The target is RelE, a bacterial translation repressor: MSYTVVLTNPAKKQIRKLPRSVQEQIIFMLEGLSEDPRPYHSTKLVGHQTAWRIKVGQYRVIYDIFDAELVVSVVRAAHRREVYR

The starting binder is an antibody Fv: VH: EVQLQESGPGLAKPSQTLSLTCSVTGSSITDDRWNWIRKFPGNKLEYMGYISDSGRTYYNPSLKSQISITRDTSKNHYYLQLNSVTTEDTATYYCARLGGGRTTMDVWGTGTTVTVSS VL: DIVLTQSPASLPVSLGQRATISCRASKSLEEYGFYMLHWYQQKPGQPPKPLIYLASILASGVPARFSGSGSGTDFTLNIHPVEEEDAATYYCQHRFNRDTTFGGGTKLEIK

Structure prediction before any mutation:
């Protein structure tokens, strides 16, 4: 059973602005989410029904998991100082 | 700093099992993804498969009935076994690392040539 | 599953000229807004090394005379100006998750 990983348009734009090495690391991590959307090092966001976070260096990737649809929707990717704005 | 080196028999006979070793220094094979690739006469590359950081394997479907990839973490080696070889398995065999967080295979061994002939 | 077709198979070129190498995929290589198509260079007597990743990004240490472009199913490696040290075989590669496929290679020769 695998999840479809999709990116919102804002998330795509945010990722394009990140350093190239971070873009590469995010691609690698997103490949993993299709098989396991809740890897050991991921964190569920407090106060949210579906939102989860993974760290990539100083950057954070925020995504929603929709188990009924088998969808992971990546909604934000930014530096840790900016991701909570 | 990370170095990979293949070793193997050089020659094999048809129907035998080919066994190759990749010796890894400068990194643990319990990190990253460790691959086998071969280059045929005529310069075509064929991806053969990998063993992952956790020891899970993947094999090219065209080879799945012949191929086995294993490792010995205490020696920091990983291995290729190819059963029932034919002259069509004559190639230069490479081991290569796919680093975690990377999209390309960045470190390769120098290659070992195996000729399969009677 | 995915087939990569490179052309030409052999490419003789004069020093200082432009070399253009094509890689065509049997289906779109777009994932997550990126093209999962990479280029490797293999010089005689050496293993392959990464040249370009994600269609257009130069690997570390690769000179600016190399460039990659393309989208969807059609990708191009350009070398301009060609220098003597560029004599090599060039491979495109698709890799996404467990799937890995190489193109047939293009041998660049300096005439």
């Amino acid at each position: 059973m695998s999840y479809t990983v999709v990116l919102t348009n804002p998330a795509k734009k945010q990722i394009r602005k990140l350093p190239r090495s971070v873009q590469e690391q995010i691609i690698f991590m997103l490949e993993g989410l299709s098989e396991d959307p809740r890897p050991y090092h991921s964190t569920k966001l407090v106060g949210h029904q579906t939102a989860w976070r993974i760290k990539v260096g100083q950057y954070r990737v925020i995504y929603d998991i929709f188990d009924a649809e088998l969808v992971v929707s990546v909604v934000r990717a930014a530096h840790r100082r900016e991701v909570y704005r | 700093e990370v170095q990979l080196q293949e070793s193997g028999p050089g020659l094999a006979k048809p129907s035998q099992t080919l066994s190759l070793t990749c010796s890894v220094t400068g990194s643990s094979i319990t990190d990253d993804r460790w691959n086998w690739i071969r280059k045929f006469p005529g310069n075509k590359l064929e991806y053969m498969g990998y063993i992952s950081d956790s020891g899970r394997t993947y094999y090219n479907p065209s080879l799945k009935s012949q191929i086995s990839i294993t490792r010995d973490t205490s020696k920091n080696h990983y291995y290729l076994q190819l059963n029932s070889v034919t002259t069509e398995d004559t190639a230069t065999y490479y081991c290569a690392r796919l680093g975690g967080g990377r999209t390309t295979m960045d470190v390769w061994g120098t290659g070992t040539t195996v000729t399969v002939s009677s | 599953d995915i087939v990569l077709t490179q052309s030409p198979a052999s490419l003789p070129v004069s020093l200082g000229q432009r070399a253009t190498i094509s890689c065509r995929a049997s289906k779109s290589l777009e994932e997550y807004g990126f093209y999962m198509l990479h280029w490797y260079q293999q010089k005689p007597g050496q293993p392959p090394k990464p040249l370009i990743y994600l269609a257009s990004i130069l690997a570390s240490g690769v000179p600016a005379r190399f460039s990659g472009s393309g989208s969807g199913t059609d990708f191009t490696l350009n070398i301009h100006p060609v220098e003597e040290e560029d004599a090599a075989t060039y491979y495109c590669q698709h890799r996404f998750n467990r799937d890995t496929t190489f193109g047939g290679g293009t041998k660049l020769e300096i005439k």

The site is mostly helical. It includes the target's nonpolar Ile15, Ile27, Phe28 and Leu30, its acidic Glu24, Glu31 and Glu35, and its basic Arg16 and Arg20, with Val5 and Leu7 on an adjoining strand. Numbering is sequential along each chain rather than by an antibody scheme, and residues without a heavy-chain or light-chain label belong to the target. All structures and outcomes here are computed, and none has been measured. Each mutant is made from and compared with the baseline, the best design so far.

Light-chain Tyr32 rests against Val5, Leu7 and Leu30, and light-chain Phe96 against Glu31. What does light-chain Y32R/F96S do?

Prediction: The mutant is predicted to bind far worse. The arginine hydrogen-bonds to the Val5 backbone but loses Leu30, and the serine makes no lasting contact. Putting a charge on a nonpolar patch and removing a ring from beside Glu31 could both be costly.

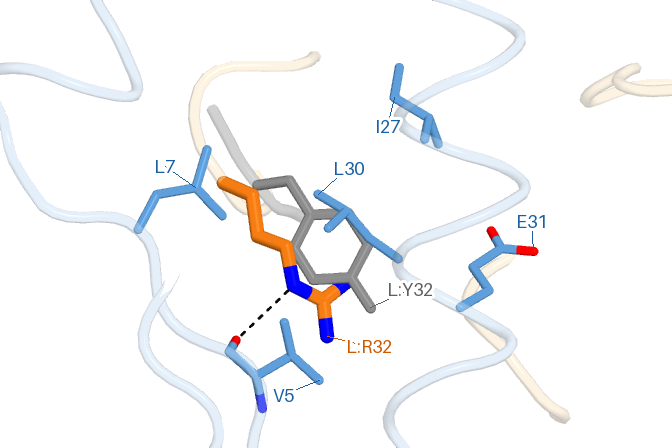
Light-chain Y32R near target Val5, Leu7 and Leu30, with the old side chain gray, the new one orange and target residues blue. Throughout, dashed lines are the polar contacts of just the one model drawn; the text goes by what most predictions agree on, which may be fewer bonds.

Heavy-chain Thr103 hydrogen-bonds to Glu24 through both backbone and side chain, and light-chain Tyr53, in the framework, also touches Glu24. How does heavy-chain T103R with light-chain Y53L fare?

Prediction: The calculation strongly disfavors it. The binder shifts, bringing the arginine against Glu31 and Gly32 and the leucine against Phe28, while contacts with Ile15 and Arg20 disappear. Arginine may be too long for the threonine's place, even beside an acidic residue.

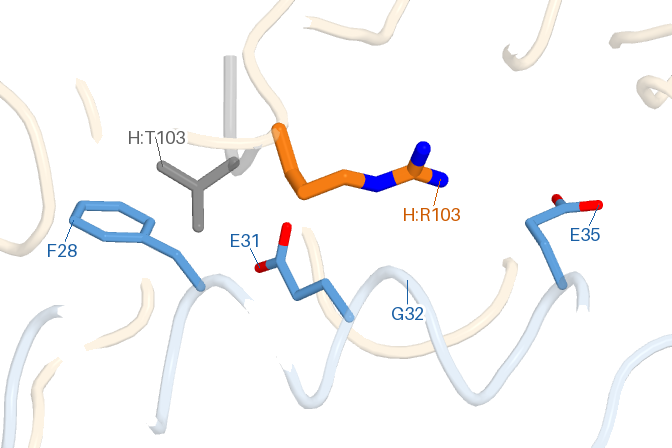
Heavy-chain T103R near target Phe28, Glu31 and Gly32, with the old binder superimposed on the new pose.

What if heavy-chain T103R, again replacing a partner of Glu24, comes with light-chain Y32F at the Val5, Leu7 and Leu30 patch?

Prediction: Predicted binding is reduced. The pose moves again, with the arginine now on Phe28 and the phenylalanine on Leu7, Ile27 and Leu30. Heavy-chain Arg102 loses its salt bridge to Glu24. Both displaced mutants share T103R, making it the likelier cause.

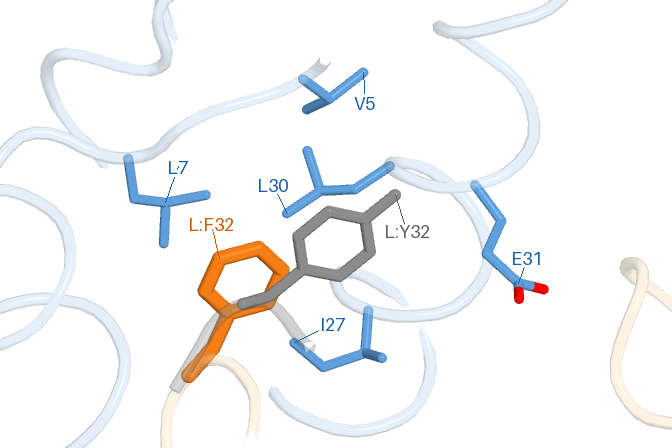
Light-chain Y32F near target Val5, Leu7, Ile27 and Leu30.

What does light-chain Y32F do alone, removing only the hydroxyl from the ring that covers Val5, Leu7 and Leu30?

Prediction: This mutant is predicted to bind better and becomes the baseline. All three contacts remain, so the gain plausibly comes from no longer holding a polar group near nonpolar side chains. The previous loss therefore points to heavy-chain T103R.

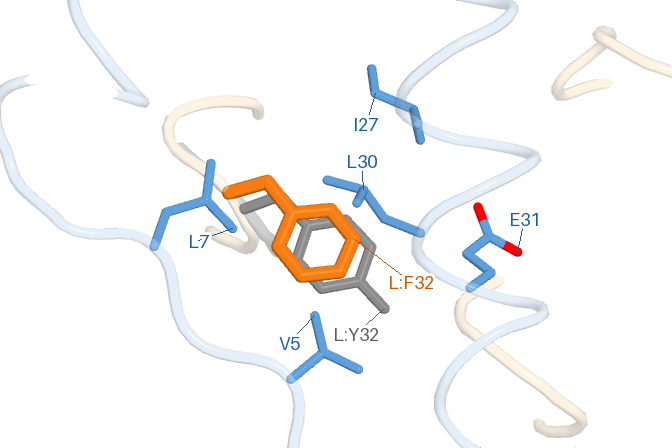
Light-chain Y32F beside target Val5, Leu7 and Leu30.

Heavy-chain Gly101 grazes Glu24, Gln25 and Phe28, while light-chain Arg98 forms a salt bridge with Glu35. What follows from heavy-chain G101N with light-chain R98H?

Prediction: Much weaker binding is predicted. The histidine hydrogen-bonds to Glu35, but the asparagine hardly engages the target. Glu24 gains a hydrogen bond from light-chain Tyr53 while losing its bonds to heavy-chain Arg102 and Thr103, which suggests that replacing the neighboring glycine disturbs CDR-H3.

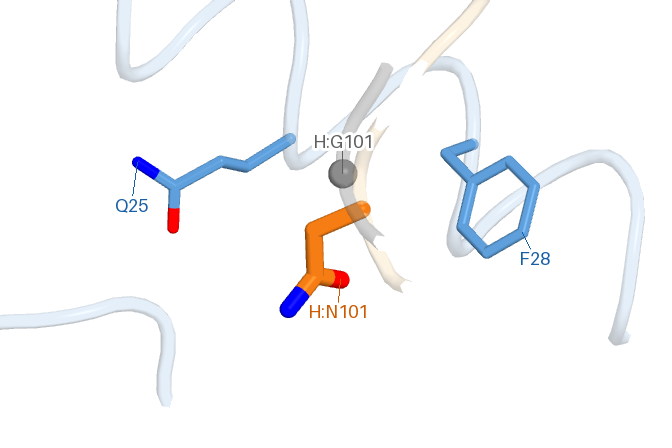
Heavy-chain G101N near target Gln25 and Phe28.

Light-chain Met36 touches Ile27, and the backbone of light-chain Asn97 hydrogen-bonds to Glu31. How does light-chain M36V/N97Q compare?

Prediction: It is disfavored by the calculation. Neither new residue keeps a steady contact, and valine is probably too short to reach Ile27. The target's Glu31 gains a salt bridge to heavy-chain Arg33, but loses light-chain Phe96 and lies near the like-charged light-chain Glu31.

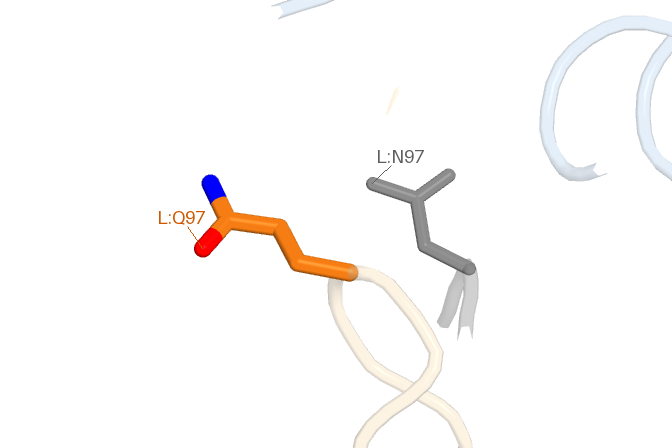
Light-chain N97Q, with the old binder superimposed on the new pose and no target residue close enough to draw.

Heavy-chain Tyr50 brushes Glu35, and heavy-chain Arg102 pairs with Glu24. What is the effect of heavy-chain Y50P/R102S?

Prediction: The mutant is predicted to bind more weakly. The proline has no stable contact, and the serine only skims Glu24 and Phe28. The missing salt bridge may explain this, though proline could also distort CDR-H2.

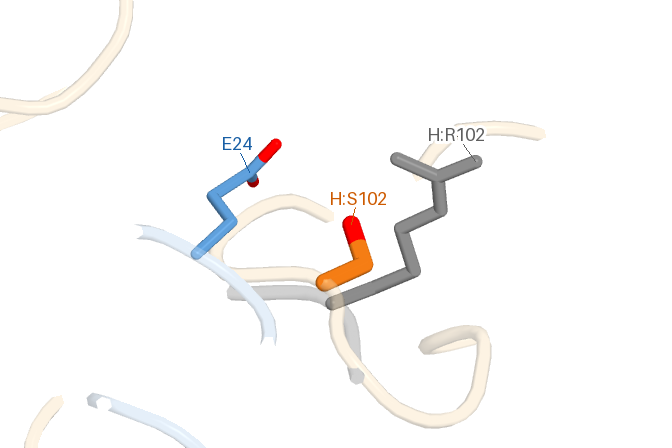
Heavy-chain R102S near target Glu24.

Heavy-chain Leu98, in CDR-H3, has no steady contact with the target. What happens with heavy-chain L98I?

Prediction: Predicted binding is greatly reduced. The isoleucine makes no steady contact either, and light-chain Tyr53 gains a hydrogen bond to Glu24, so the contacts do not explain the loss. Branching closer to the backbone might alter how the loop is supported.

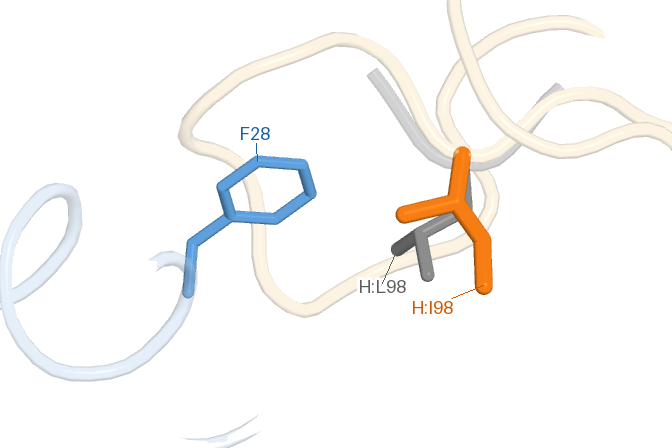
Heavy-chain L98I near target Phe28.

Light-chain Leu54 lies against Ile27, close to where heavy-chain Arg102 bridges to Glu24. What comes of heavy-chain R102N with light-chain L54Q?

Prediction: The pair is predicted to bind much worse. No reliable pose emerges, so new contacts cannot be read. One change removes a charge and the other makes a nonpolar contact residue polar, and either could be responsible.

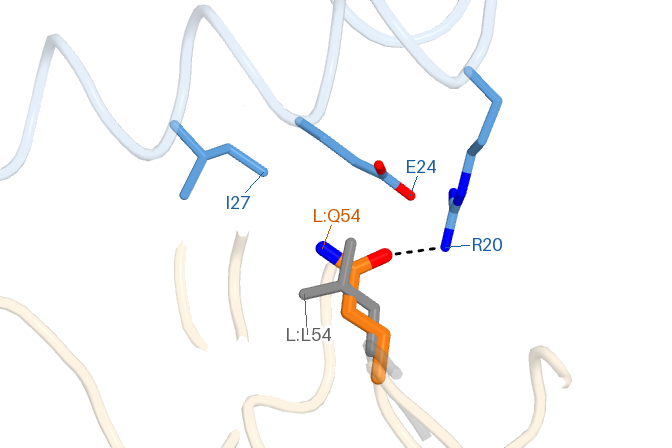
Light-chain L54Q near target Arg20, Glu24 and Ile27.

Heavy-chain Thr103 still holds Glu24, and light-chain Arg98 holds Glu35. Where does heavy-chain T103V with light-chain R98K lead?

Prediction: The calculation favors this mutant, and both changes join the baseline. Valine gives up the side-chain hydrogen bond, but keeps the backbone bond to Glu24 and adds contact with Ile27. The lysine has no steady partner, and heavy-chain Arg56 takes over Glu35. A nonpolar residue of threonine's size probably suits Ile27, although neither change is tested alone.

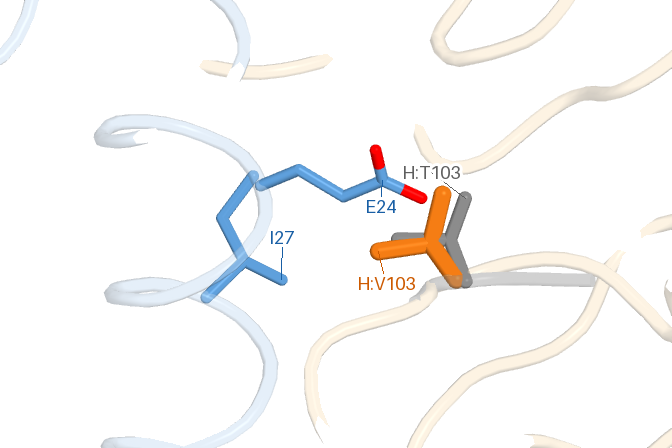
Heavy-chain T103V beside target Glu24 and Ile27.

In this baseline, heavy-chain Arg102 only grazes Glu24 and Phe28, while light-chain Phe32 covers Val5, Leu7 and Leu30. What about heavy-chain R102Y with light-chain F32Y?

Prediction: A large drop in binding is predicted. Each tyrosine touches what its predecessor did, and light-chain Tyr53 again hydrogen-bonds to Glu24, so the contacts reveal little. Restoring the hydroxyl at light-chain position 32 likely undoes the earlier gain, and losing a positive charge near Glu24 may add to the cost.

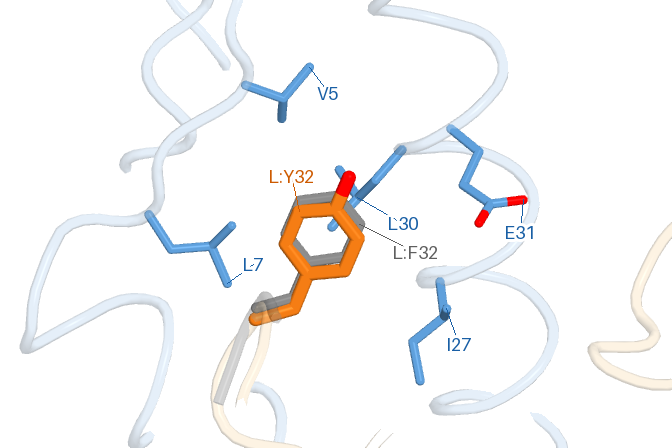
Light-chain F32Y beside target Val5, Leu7 and Leu30.

How does light-chain L54Y, replacing the leucine that meets Ile27, perform alone?

Prediction: It is heavily disfavored by the calculation, and no trustworthy pose is found. Together with the glutamine mutant, this suggests that the position needs a nonpolar side chain of about leucine's size.

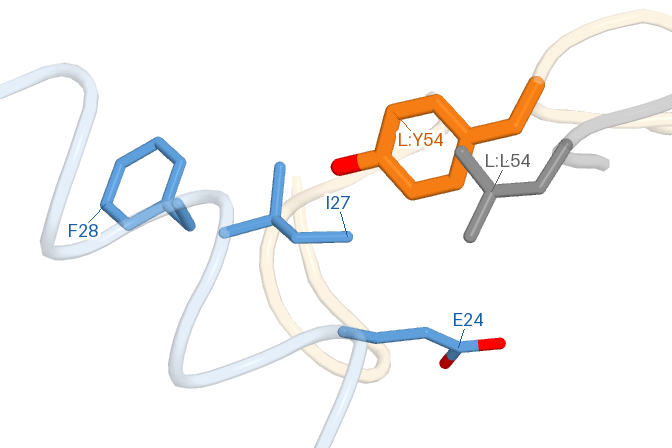
Light-chain L54Y near target Glu24, Ile27 and Phe28.

Heavy-chain Gly101 remains in light contact with Glu24, Gln25 and Phe28. What does heavy-chain G101S do?

Prediction: The mutant is predicted to bind far more weakly. Serine just brushes Glu24, and heavy-chain Val103 loses both its backbone hydrogen bond and Ile27. New contacts from heavy-chain Arg102 to Phe28 and light-chain Tyr53 to Glu24 do not compensate. The loop may need a backbone shape that glycine adopts most easily.

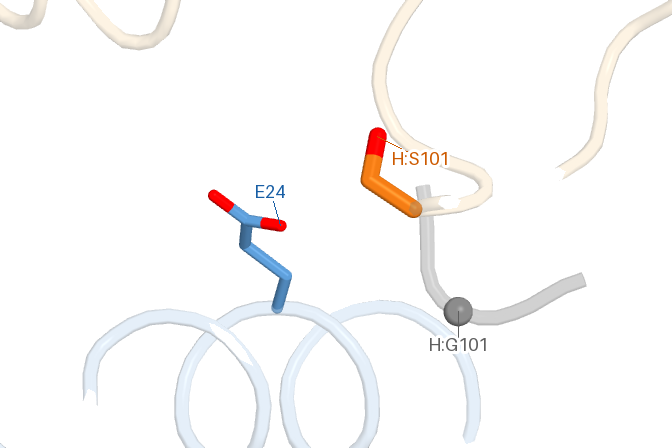
Heavy-chain G101S near target Glu24, with the old binder superimposed on the new pose.

Light-chain Ile57 leans on Arg20, and light-chain Asn97 meets Glu31 through its backbone. What results from light-chain I57N/N97I?

Prediction: Predicted binding is improved, and both changes are carried forward. The new asparagine hydrogen-bonds to Arg20, offering a polar partner to a charged group. The new isoleucine keeps the backbone bond and also lies against Glu31, perhaps along its short hydrocarbon stem. Either or both could account for the gain.

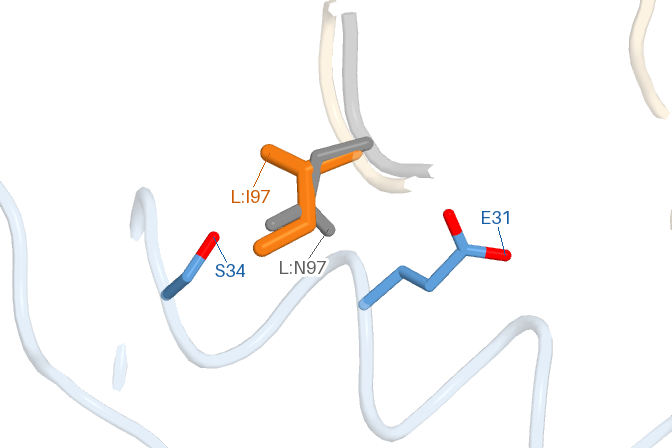
Light-chain N97I beside target Glu31 and Ser34.

What happens when heavy-chain G101V places a branched side chain where glycine skims Glu24, Gln25 and Phe28?

Prediction: This mutant is predicted to bind worse. Valine touches Gln25, heavy-chain Leu98 reaches Phe28, and light-chain Lys98 forms a salt bridge with Glu35, so the added contacts do not explain the result. Valine costs less than the smaller serine did against its own baseline, which hints at backbone preference more than simple crowding.

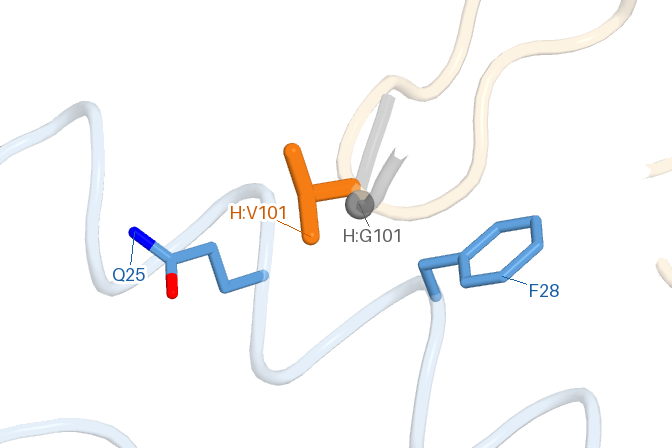
Heavy-chain G101V near target Gln25 and Phe28.

The best design combines heavy-chain T103V with light-chain Y32F/I57N/N97I/R98K. It has a confidently modelled interface and is predicted to bind far better than the start: VH: EVQLQESGPGLAKPSQTLSLTCSVTGSSITDDRWNWIRKFPGNKLEYMGYISDSGRTYYNPSLKSQISITRDTSKNHYYLQLNSVTTEDTATYYCARLGGGRVTMDVWGTGTTVTVSS VL: DIVLTQSPASLPVSLGQRATISCRASKSLEEFGFYMLHWYQQKPGQPPKPLIYLASNLASGVPARFSGSGSGTDFTLNIHPVEEEDAATYYCQHRFIKDTTFGGGTKLEIK

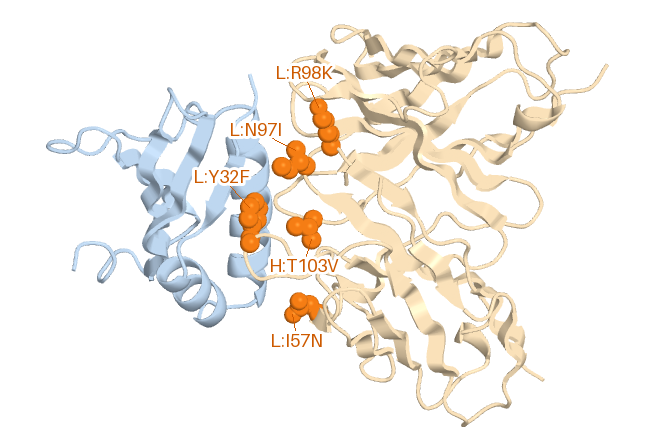
The final complex, with the target pale blue, the binder pale orange and side chains that differ from the start shown as orange spheres.

For this target, the predictions favor nonpolar coverage of the hydrophobic surface. Light-chain Phe32 suits Val5, Leu7 and Leu30 better than tyrosine does. Light-chain Phe34, Met36 and Leu54 and heavy-chain Val103 surround Ile27, with the phenylalanine also reaching Ile15, Arg16 and Gln23.

The favored design meets the charged residues with a mix of hydrogen bonds and opposite charges. Glu24 takes a backbone hydrogen bond from heavy-chain Val103, with heavy-chain Arg102 and light-chain Tyr53 alongside. Glu31 pairs with light-chain Arg95 and is flanked by light-chain Phe96 and Ile97, whose backbone bonds to it. Glu35 pairs with heavy-chain Arg56, and Arg20 with the polar light-chain Asn57.

The predictions argue against replacing heavy-chain Gly101 or Leu98, putting a long arginine at heavy-chain position 103, or placing a bulky or polar residue at light-chain position 54. Removing heavy-chain Arg102 is also disfavored, though only ever alongside another change. Extra contacts alone are a poor guide, since a hydrogen bond from light-chain Tyr53 to Glu24 appears only in mutants predicted to bind much worse.